# Fitting a nanobody to the integrase regulator RinA

A glutamate projects from a helix of RinA, an integrase regulator from Carnobacteriaceae, placing a negative charge amid tyrosine, alanine and leucine side chains. The surface around it is our target site, and the binder is a nanobody. All structures here are modeled, and their consequences for binding are estimates that no experiment has checked.

Target sequence: MDKFTKQFIEKQLMDYPKMDEYIMHRRLELKYPIGQEDENIGGSSSGNISNPTERTVMTIHSDKRLTQLEKTKDAIEKVLDTLDTNAYALVELRYWTKPQTRTWVGVAKEIGYSERQCYNVRDLIIENIGKELGMA

Starting nanobody: EVQLVESGGGVVQPGGSLRLSCAASGSSISGNTMAWYRQAPGKQRELVALILSRGITISADSVKGRFTISRVNAKDTVYLQMNSLRPEDTALYYCYMQVFARGSFREYWGQGTLVTVSS

Here is the predicted structure of the unmutated complex.
């Protein structure tokens, strides 16, 4: 896995605590787009997908950005579910817990890993998320 | 509604001990990160100790060896055992809970309990 892909996945892991917010926000944007009142009327009620509720469901289902957010969340969650206590603590301390200034040396000290163990576990987590996303 | 209620603060002499309690209601503490923060007059709120979702505990360097965070999940209660208290430990102590569900995250704070260390 190349360095750019690893950095991308690490960013997603860092943002994971906000992903439900991002997903909700995107769904609201799709449900209530600017200037949508004419589009909500729909052109036809003759059994096509022009029913406003069906159109909203179809738009949400086909949205590439929302689909990618949901896939990323699911991939992260699958990998998190496989982690032992120390590996999970690594993620919590490095990415999700304040103060956000912890170094990898500081994380290793707190969980009883060597610095090399810490990097190896981090890299494995990132690689497994990449596999779940089809990027490895 | 999630609520955190601290208790156990008070006035104590230097070298003394106190045990703070934080009772959670409206949510289980099991599987959540719990922490104690403190704020002295004129200072910013700082982390004192935390217990991570799966049980690893961490203390700030200034209290390491003197303060111990613990939890009893069956009581939905987290504790801070404070030993060898010093005047610089005087502060308002806040309970903190991070509810960590799949892809979502909520923070909750208690009202604080005052600890005064003075002769």
């Amino acid at each position: 896995m190349d360095k750019f892909t690893k950095q991308f996945i690490e960013k997603q892991l860092m943002d994971y605590p906000k992903m439900d917010e991002y997903i909700m926000h995107r769904r609201l944007e799709l449900k209530y787009p600017i200037g949508q009142e004419d589009e909500n009327i729909g052109g036809s009620s003759s059994g096509n997908i022009s029913n406003p509720t069906e159109r909203t469901v179809m738009t949400i289902h086909s949205d590439k950005r929302l689909t990618q957010l949901e896939k990323t969340k699911d991939a992260i969650e699958k990998v998190l579910d496989t982690l032992d206590t120390n590996a999970y603590a690594l993620v919590e301390l490095r990415y999700w817990t304040k103060p956000q200034t912890r170094t990898w040396v500081g994380v290793a000290k707190e969980i009883g890993y060597s610095e090399r163990q810490c990097y190896n576990v981090r890299d494995l987590i990132i690689e497994n998320i990449g596999k779940e996303l089809g990027m490895a | 509604e999630v609520q955190l209620v601290e208790s156990g603060g008070g006035v104590v002499q230097p070298g003394g001990s106190l045990r703070l309690s934080c009772a959670a209601s409206g949510s289980s503490i099991s599987g959540n990160t719990m922490a104690w923060y403190r704020q002295a007059p004129g200072k910013q709120r700082e982390l004192v100790a935390l217990i991570l979702s799966r049980g690893i505990t961490i203390s700030a360097d200034s209290v390491k060896g003197r303060f111990t965070i613990s939890r009893v999940n069956a009581k939905d209660t987290v504790y801070l055992q404070m030993n060898s208290l010093r005047p610089e430990d005087t502060a308002l102590y806040y309970c903190y809970m991070q509810v960590f569900a799949r892809g979502s995250f909520r923070e909750y704070w208690g009202q604080g309990t005052l600890v005064t260390v003075s002769s």

Residues are numbered sequentially along each chain, with no antibody scheme. The glutamate is RinA's Glu92, which initially hydrogen-bonds to the nanobody's Thr33 in CDR1 and Ser53 in CDR2. CDR3 lies over RinA's Tyr16, Pro17 and Trp96. Each trial makes one substitution in the baseline, the best nanobody so far.

## Trial 1

What does alanine in place of Gly103 do in CDR3? It is predicted to improve binding and joins the baseline. Alanine keeps glycine's backbone hydrogen bonds to RinA's Tyr16 and Asp20, loses one to Glu77 and adds one to Met19. It also nestles against Tyr16, Met19, Asp20 and Lys73, suggesting that its methyl fills a small hollow.

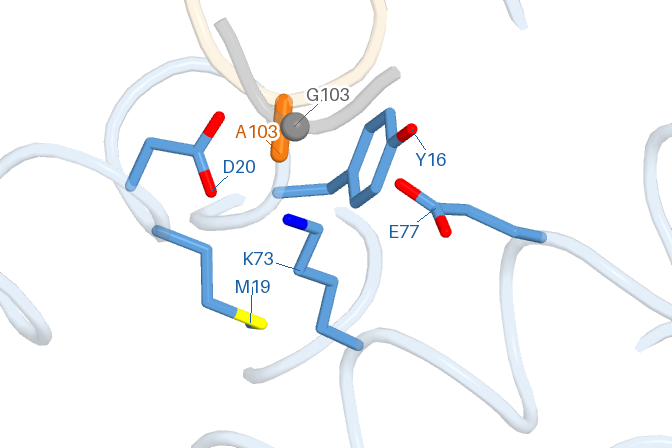
Alanine (orange) in place of Gly103 (gray), with RinA's Tyr16, Met19, Asp20, Lys73 and Glu77 in blue. Throughout, dashed lines are the polar contacts of just the one model drawn; some don't hold up in repeat predictions, and the text doesn't count them.

## Trial 2

How does glutamate in place of Ser104 fare next door? The predicted loss is large. Serine only grazes RinA's Pro17 and Asp20, yet the variant cannot be placed reliably on the target. Repulsion between the new carboxylate and Asp20 is a plausible cause.

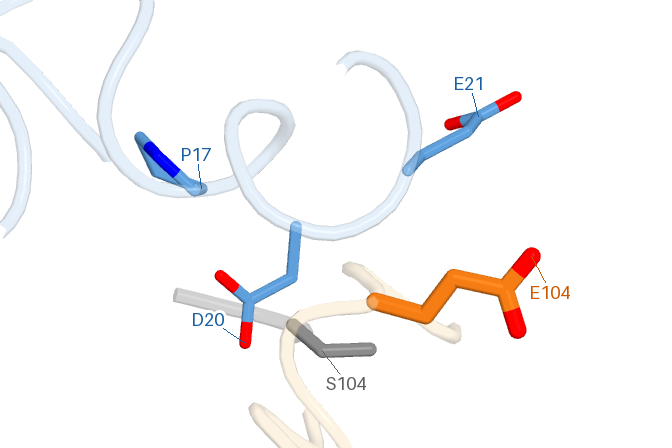
Glutamate in place of Ser104, near RinA's Pro17, Asp20 and Glu21.

## Trial 3

What follows from lysine in place of Leu52, in CDR2? It is predicted to destabilize the complex severely. Leucine rests against RinA's Ala89, Glu92 and Leu93, while lysine yields no dependable binding geometry. Burying a charge probably costs more than any attraction to Glu92 repays.

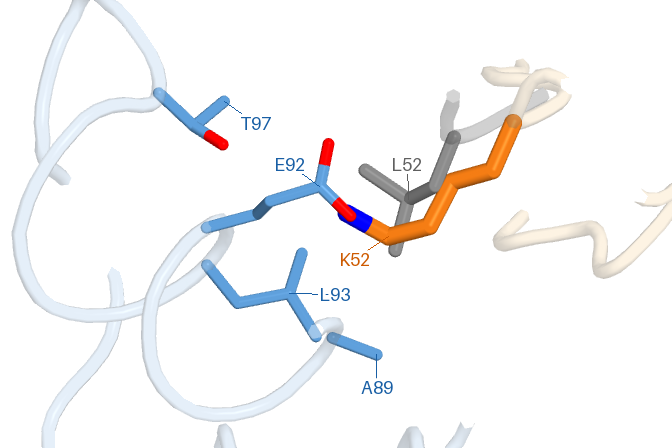
Lysine in place of Leu52, overlaid on the earlier pose beside RinA's Ala89, Glu92 and Leu93.

## Trial 4

And tyrosine in place of Arg54? The predicted effect is strongly negative. Arginine hydrogen-bonds to the backbone of RinA's Leu83 and lies against Tyr88. The variant's placement is uncertain, perhaps because a rigid ring cannot reproduce arginine's flexible reach.

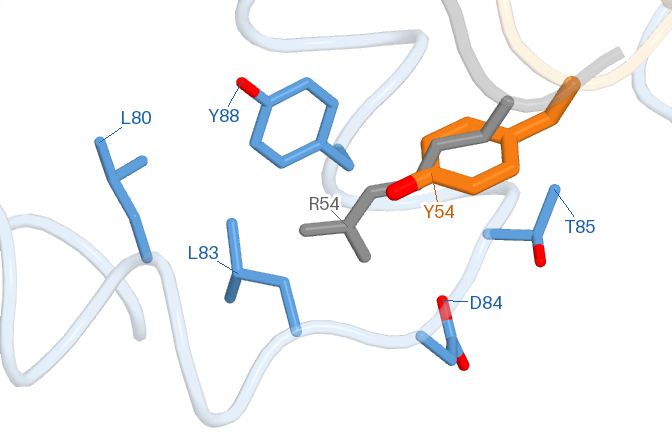
Tyrosine in place of Arg54, with RinA's Leu83, Thr85 and Tyr88.

## Trial 5

What about tyrosine in place of Ser53? It underperforms badly in silico. Serine bonds to RinA's Glu92 through both its backbone and its hydroxyl, and no convincing complex emerges with tyrosine. The ring likely crowds this close pairing and carries its own hydroxyl too far out.

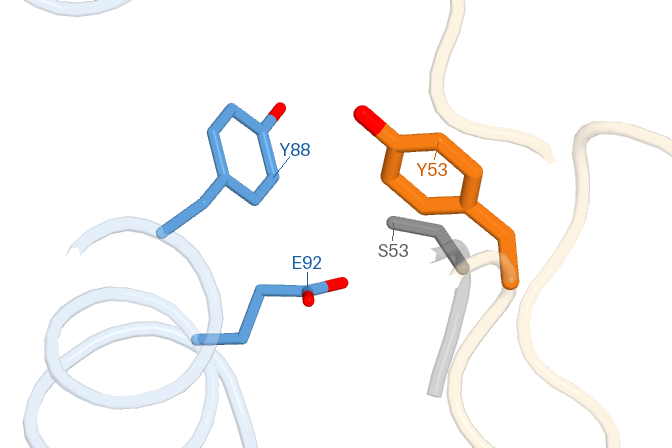
Tyrosine in place of Ser53, beside RinA's Tyr88 and Glu92.

## Trial 6

Does isoleucine in place of Leu50 change anything? It brings a predicted gain and is carried forward. Both isomers merely brush RinA's Thr97, so the contacts do not explain the improvement at this CDR2 position.

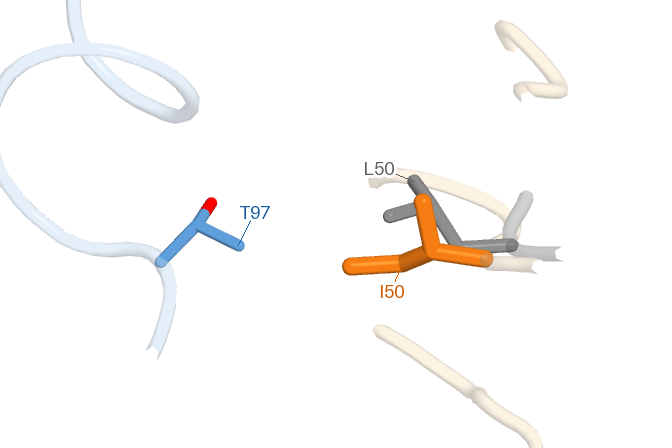
Isoleucine in place of Leu50, near RinA's Thr97.

## Trial 7

How does the interface respond to phenylalanine in place of Leu52? The predicted effect is roughly neutral, and leucine stays. The ring retains contact with RinA's Glu92 and Leu93 but gives up Ala89, which the nanobody's Ile56 picks up. Its Thr33 also regains a bond to RinA's Glu92 that the baseline lacks. A larger nonpolar group seems tolerable here.

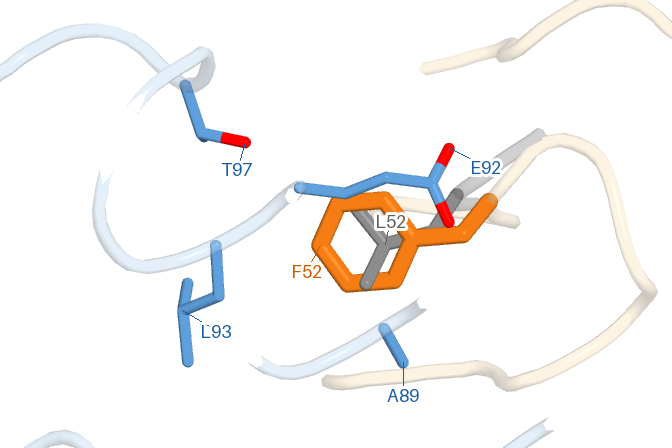
Phenylalanine in place of Leu52, with RinA's Ala89, Glu92 and Leu93.

## Trial 8

In CDR1, what comes of tyrosine in place of Thr33? It is predicted to impair binding. Threonine only skims RinA's Glu92 in this baseline, whereas tyrosine leans on Thr97. Meanwhile the nanobody's Gln98 loses its hydrogen bond to the backbone of RinA's Trp96, so the added bulk may disturb a more useful neighboring interaction.

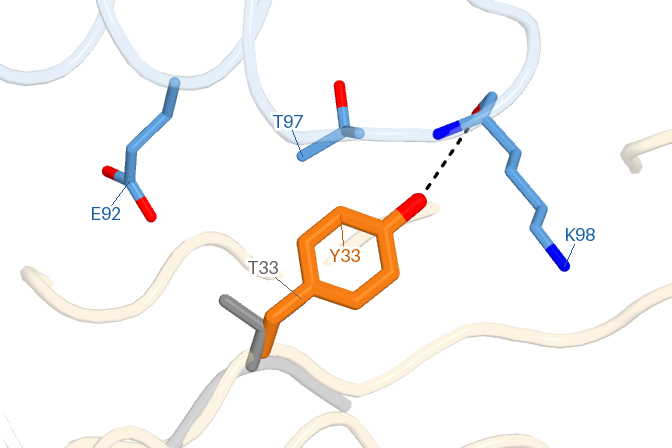
Tyrosine in place of Thr33, near RinA's Glu92, Thr97 and Lys98.

## Trial 9

What happens with aspartate in place of Ile56, in CDR2? A large predicted loss follows. Isoleucine sits against RinA's Thr85, but aspartate scarcely reaches Thr85, Asn86 or Ala89. The nanobody's Gln98 also loses its bond to RinA's Trp96, and Ala103 its packing against RinA's Asp20. A short, charged group apparently cannot replace this nonpolar support.

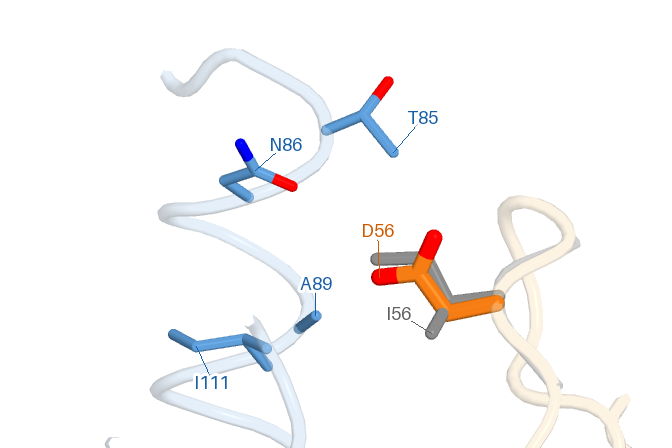
Aspartate in place of Ile56, with RinA's Thr85, Asn86 and Ala89.

## Trial 10

Where does tyrosine in place of Leu52 lead? It is predicted to impair binding sharply. Leucine's fit against RinA's Ala89, Glu92 and Leu93 gives way to an unreliable model. Since phenylalanine is tolerated, the likely problem is the hydroxyl, which adds polarity and length.

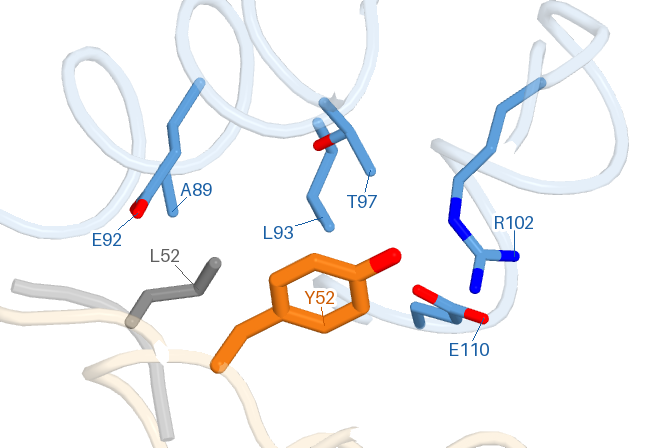
Tyrosine in place of Leu52, among RinA's Ala89, Glu92, Leu93 and Thr97.

## Trial 11

Back in CDR3, how does leucine in place of Arg102 compare? It underperforms the baseline in silico. Arginine forms a salt bridge with RinA's Glu77, while leucine makes only glancing contact with Tyr16, Asp20 and Glu77. This acidic patch appears to favor a long, positive side chain.

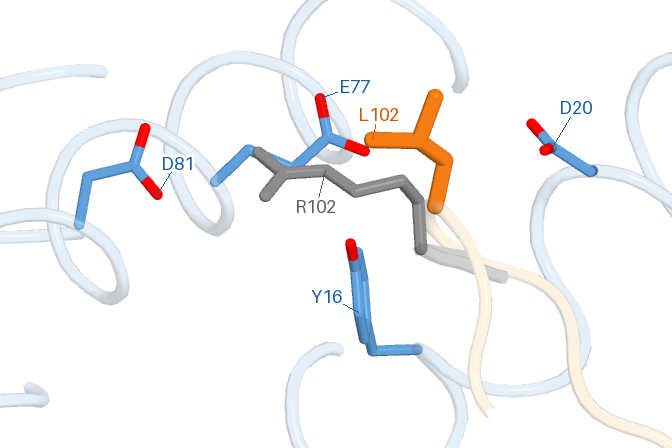
Leucine in place of the nanobody's Arg102, with RinA's Tyr16, Asp20, Glu77 and Asp81.

## Trial 12

What is the effect of asparagine in place of Arg54? It is predicted to destabilize the complex greatly, leaving no trustworthy bound arrangement. Asparagine can donate hydrogen bonds, but is probably too short to lie along RinA's Thr85 and Tyr88 and reach the Leu83 backbone as arginine does.

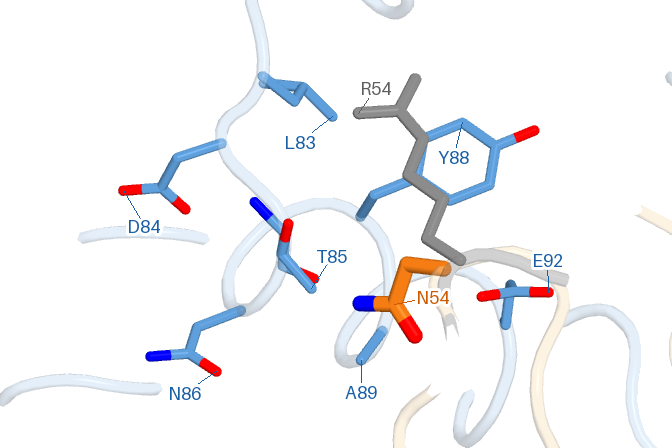
Asparagine in place of Arg54, overlaid on the earlier pose near RinA's Leu83, Thr85 and Tyr88.

## Trial 13

With Ile50 now in the nanobody, how does lysine in place of Leu52 fare? The predicted effect is again strongly negative. The model finds no settled position for the variant, reinforcing the inference that leucine's seat on RinA's Ala89, Glu92 and Leu93 needs a nonpolar occupant.

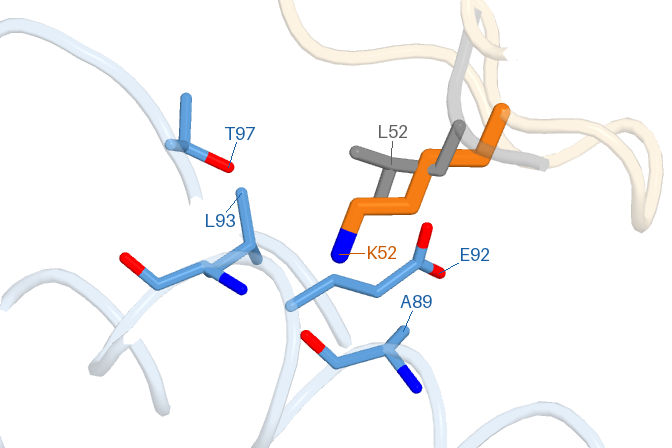
Lysine in place of Leu52, superimposed on the earlier pose with RinA's Ala89, Glu92 and Leu93.

## Trial 14

And tyrosine in place of Arg54 on this newer baseline? The predicted loss remains large. This time tyrosine preserves the packing against RinA's Thr85 and Tyr88, and the nanobody's Thr33 gains a bond to RinA's Glu92. The hydrogen bond to the target's Leu83 backbone disappears, however, suggesting that packing alone is insufficient.

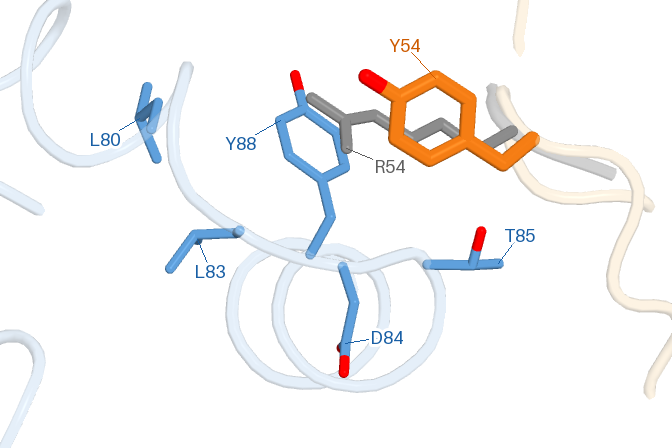
Tyrosine in place of Arg54, alongside RinA's Leu83, Asp84, Thr85 and Tyr88.

## Trial 15

What does leucine in place of Ala103 bring? The predicted effect is negative. Alanine's backbone bonds and snug packing vanish, leaving leucine in faint contact with RinA's Asp20, Glu21 and Met24. The nanobody's Phe105 loses contact with RinA's Trp96, although its Thr33 and Phe100 gain contacts. The hollow seems too small for leucine.

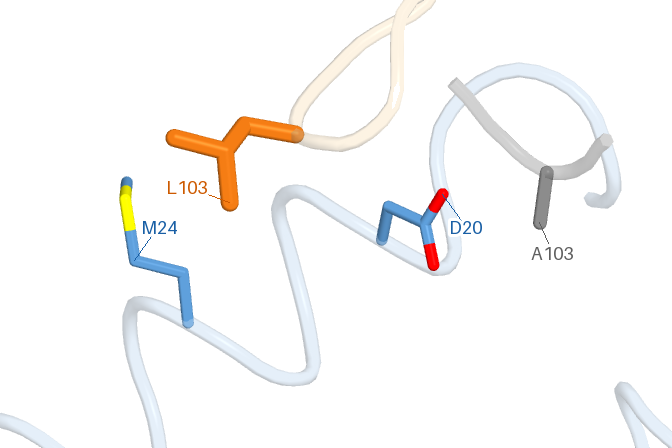
Leucine in place of Ala103, with the old binder overlaid on the new pose near RinA's Asp20 and Met24.

## Trial 16

How about phenylalanine in place of Arg54? It is predicted to impair binding. The ring still lies against RinA's Thr85 and Tyr88 but cannot hydrogen-bond to Leu83. Losing that bond, and perhaps the positive charge, could account for the results with phenylalanine, tyrosine and asparagine alike.

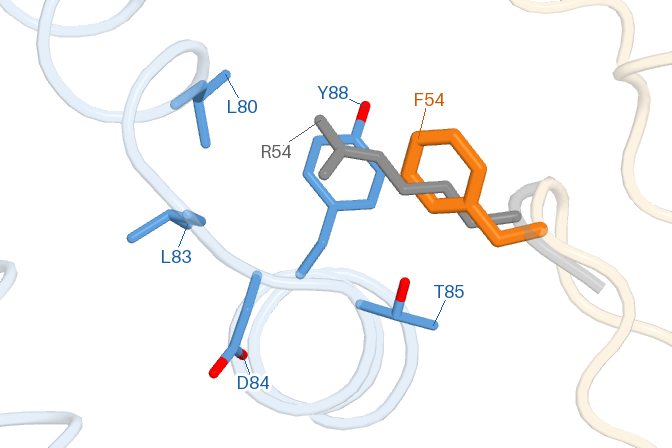
Phenylalanine in place of Arg54, with RinA's Leu83, Thr85 and Tyr88.

## Trial 17

What changes with glycine in place of Ser104? The result is a predicted loss. Serine rests on RinA's Asp20 in this baseline, and glycine hardly meets it. The nanobody's Ala103 loses its packing with RinA's Tyr16 and its backbone bonds to Met19 and Asp20. New contacts from the nanobody's Thr33 and Phe100 do not compensate; glycine may leave the loop too flexible.

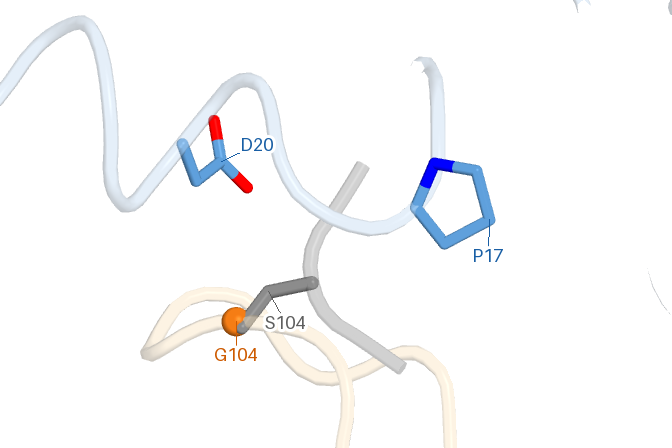
Glycine in place of Ser104, beside RinA's Pro17 and Asp20.

## Trial 18

What does glutamine in place of Phe100 do in CDR3? It brings a large predicted gain and enters the baseline. Phenylalanine leans against RinA's Tyr88, whereas glutamine hydrogen-bonds to both Tyr88 and Glu92. The nanobody's Thr33 also regains its bond to that glutamate. The amide probably satisfies polar groups that the ring could only cover.

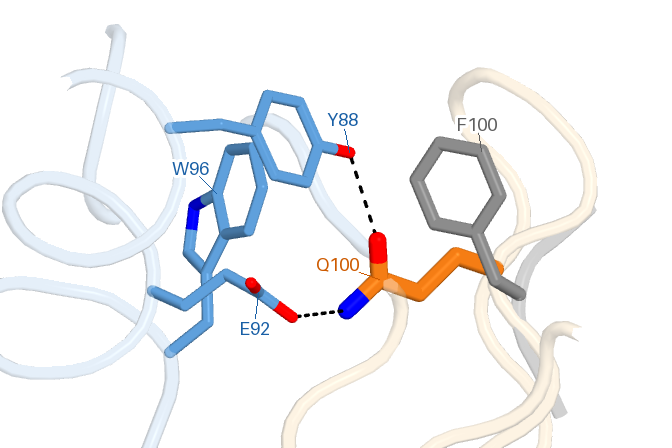
Glutamine in place of Phe100, with RinA's Tyr88, Glu92 and Trp96.

## What RinA wants from a binder

The best design carries isoleucine in place of Leu50, glutamine in place of Phe100 and alanine in place of Gly103. It far outperforms the starting nanobody in silico, and its interface is modeled with confidence.

Final nanobody: EVQLVESGGGVVQPGGSLRLSCAASGSSISGNTMAWYRQAPGKQRELVAIILSRGITISADSVKGRFTISRVNAKDTVYLQMNSLRPEDTALYYCYMQVQARASFREYWGQGTLVTVSS

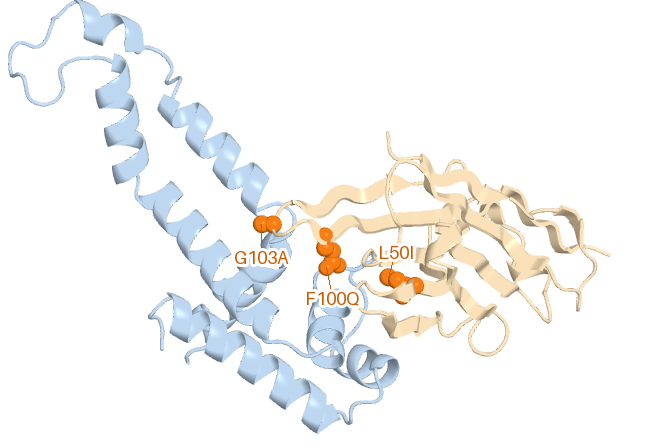
The final complex, with RinA pale blue, the nanobody pale orange and the substituted side chains as orange spheres.

The predictions favor surrounding RinA's Glu92 with hydrogen-bond donors: the binder's small Thr33 and Ser53, and its Gln100, which also reaches the target's Tyr88. Beside them, they favor nonpolar binder residues, with leucine or phenylalanine at 52 and isoleucine at 56. Isoleucine is also preferred at 50, for reasons that remain unclear.

Arginine is the best residue tried at binder positions 54 and 102, where it reaches RinA's Leu83 backbone and Glu77, respectively. In CDR3, Ala103 appears to fill a shallow hollow, with Ser104 supporting its backbone bonds. The final model also shows contacts from positions never varied, including the binder's Phe105 against RinA's Tyr16, Pro17 and Trp96, and salt bridges from the binder's Lys64 and Glu107 to RinA's Glu110 and Lys98.

On the binder, the predictions argue against acidic side chains at 56 and 104, lysine or tyrosine at 52, bulk at 33, 53 and 103, and glycine at 103 or 104.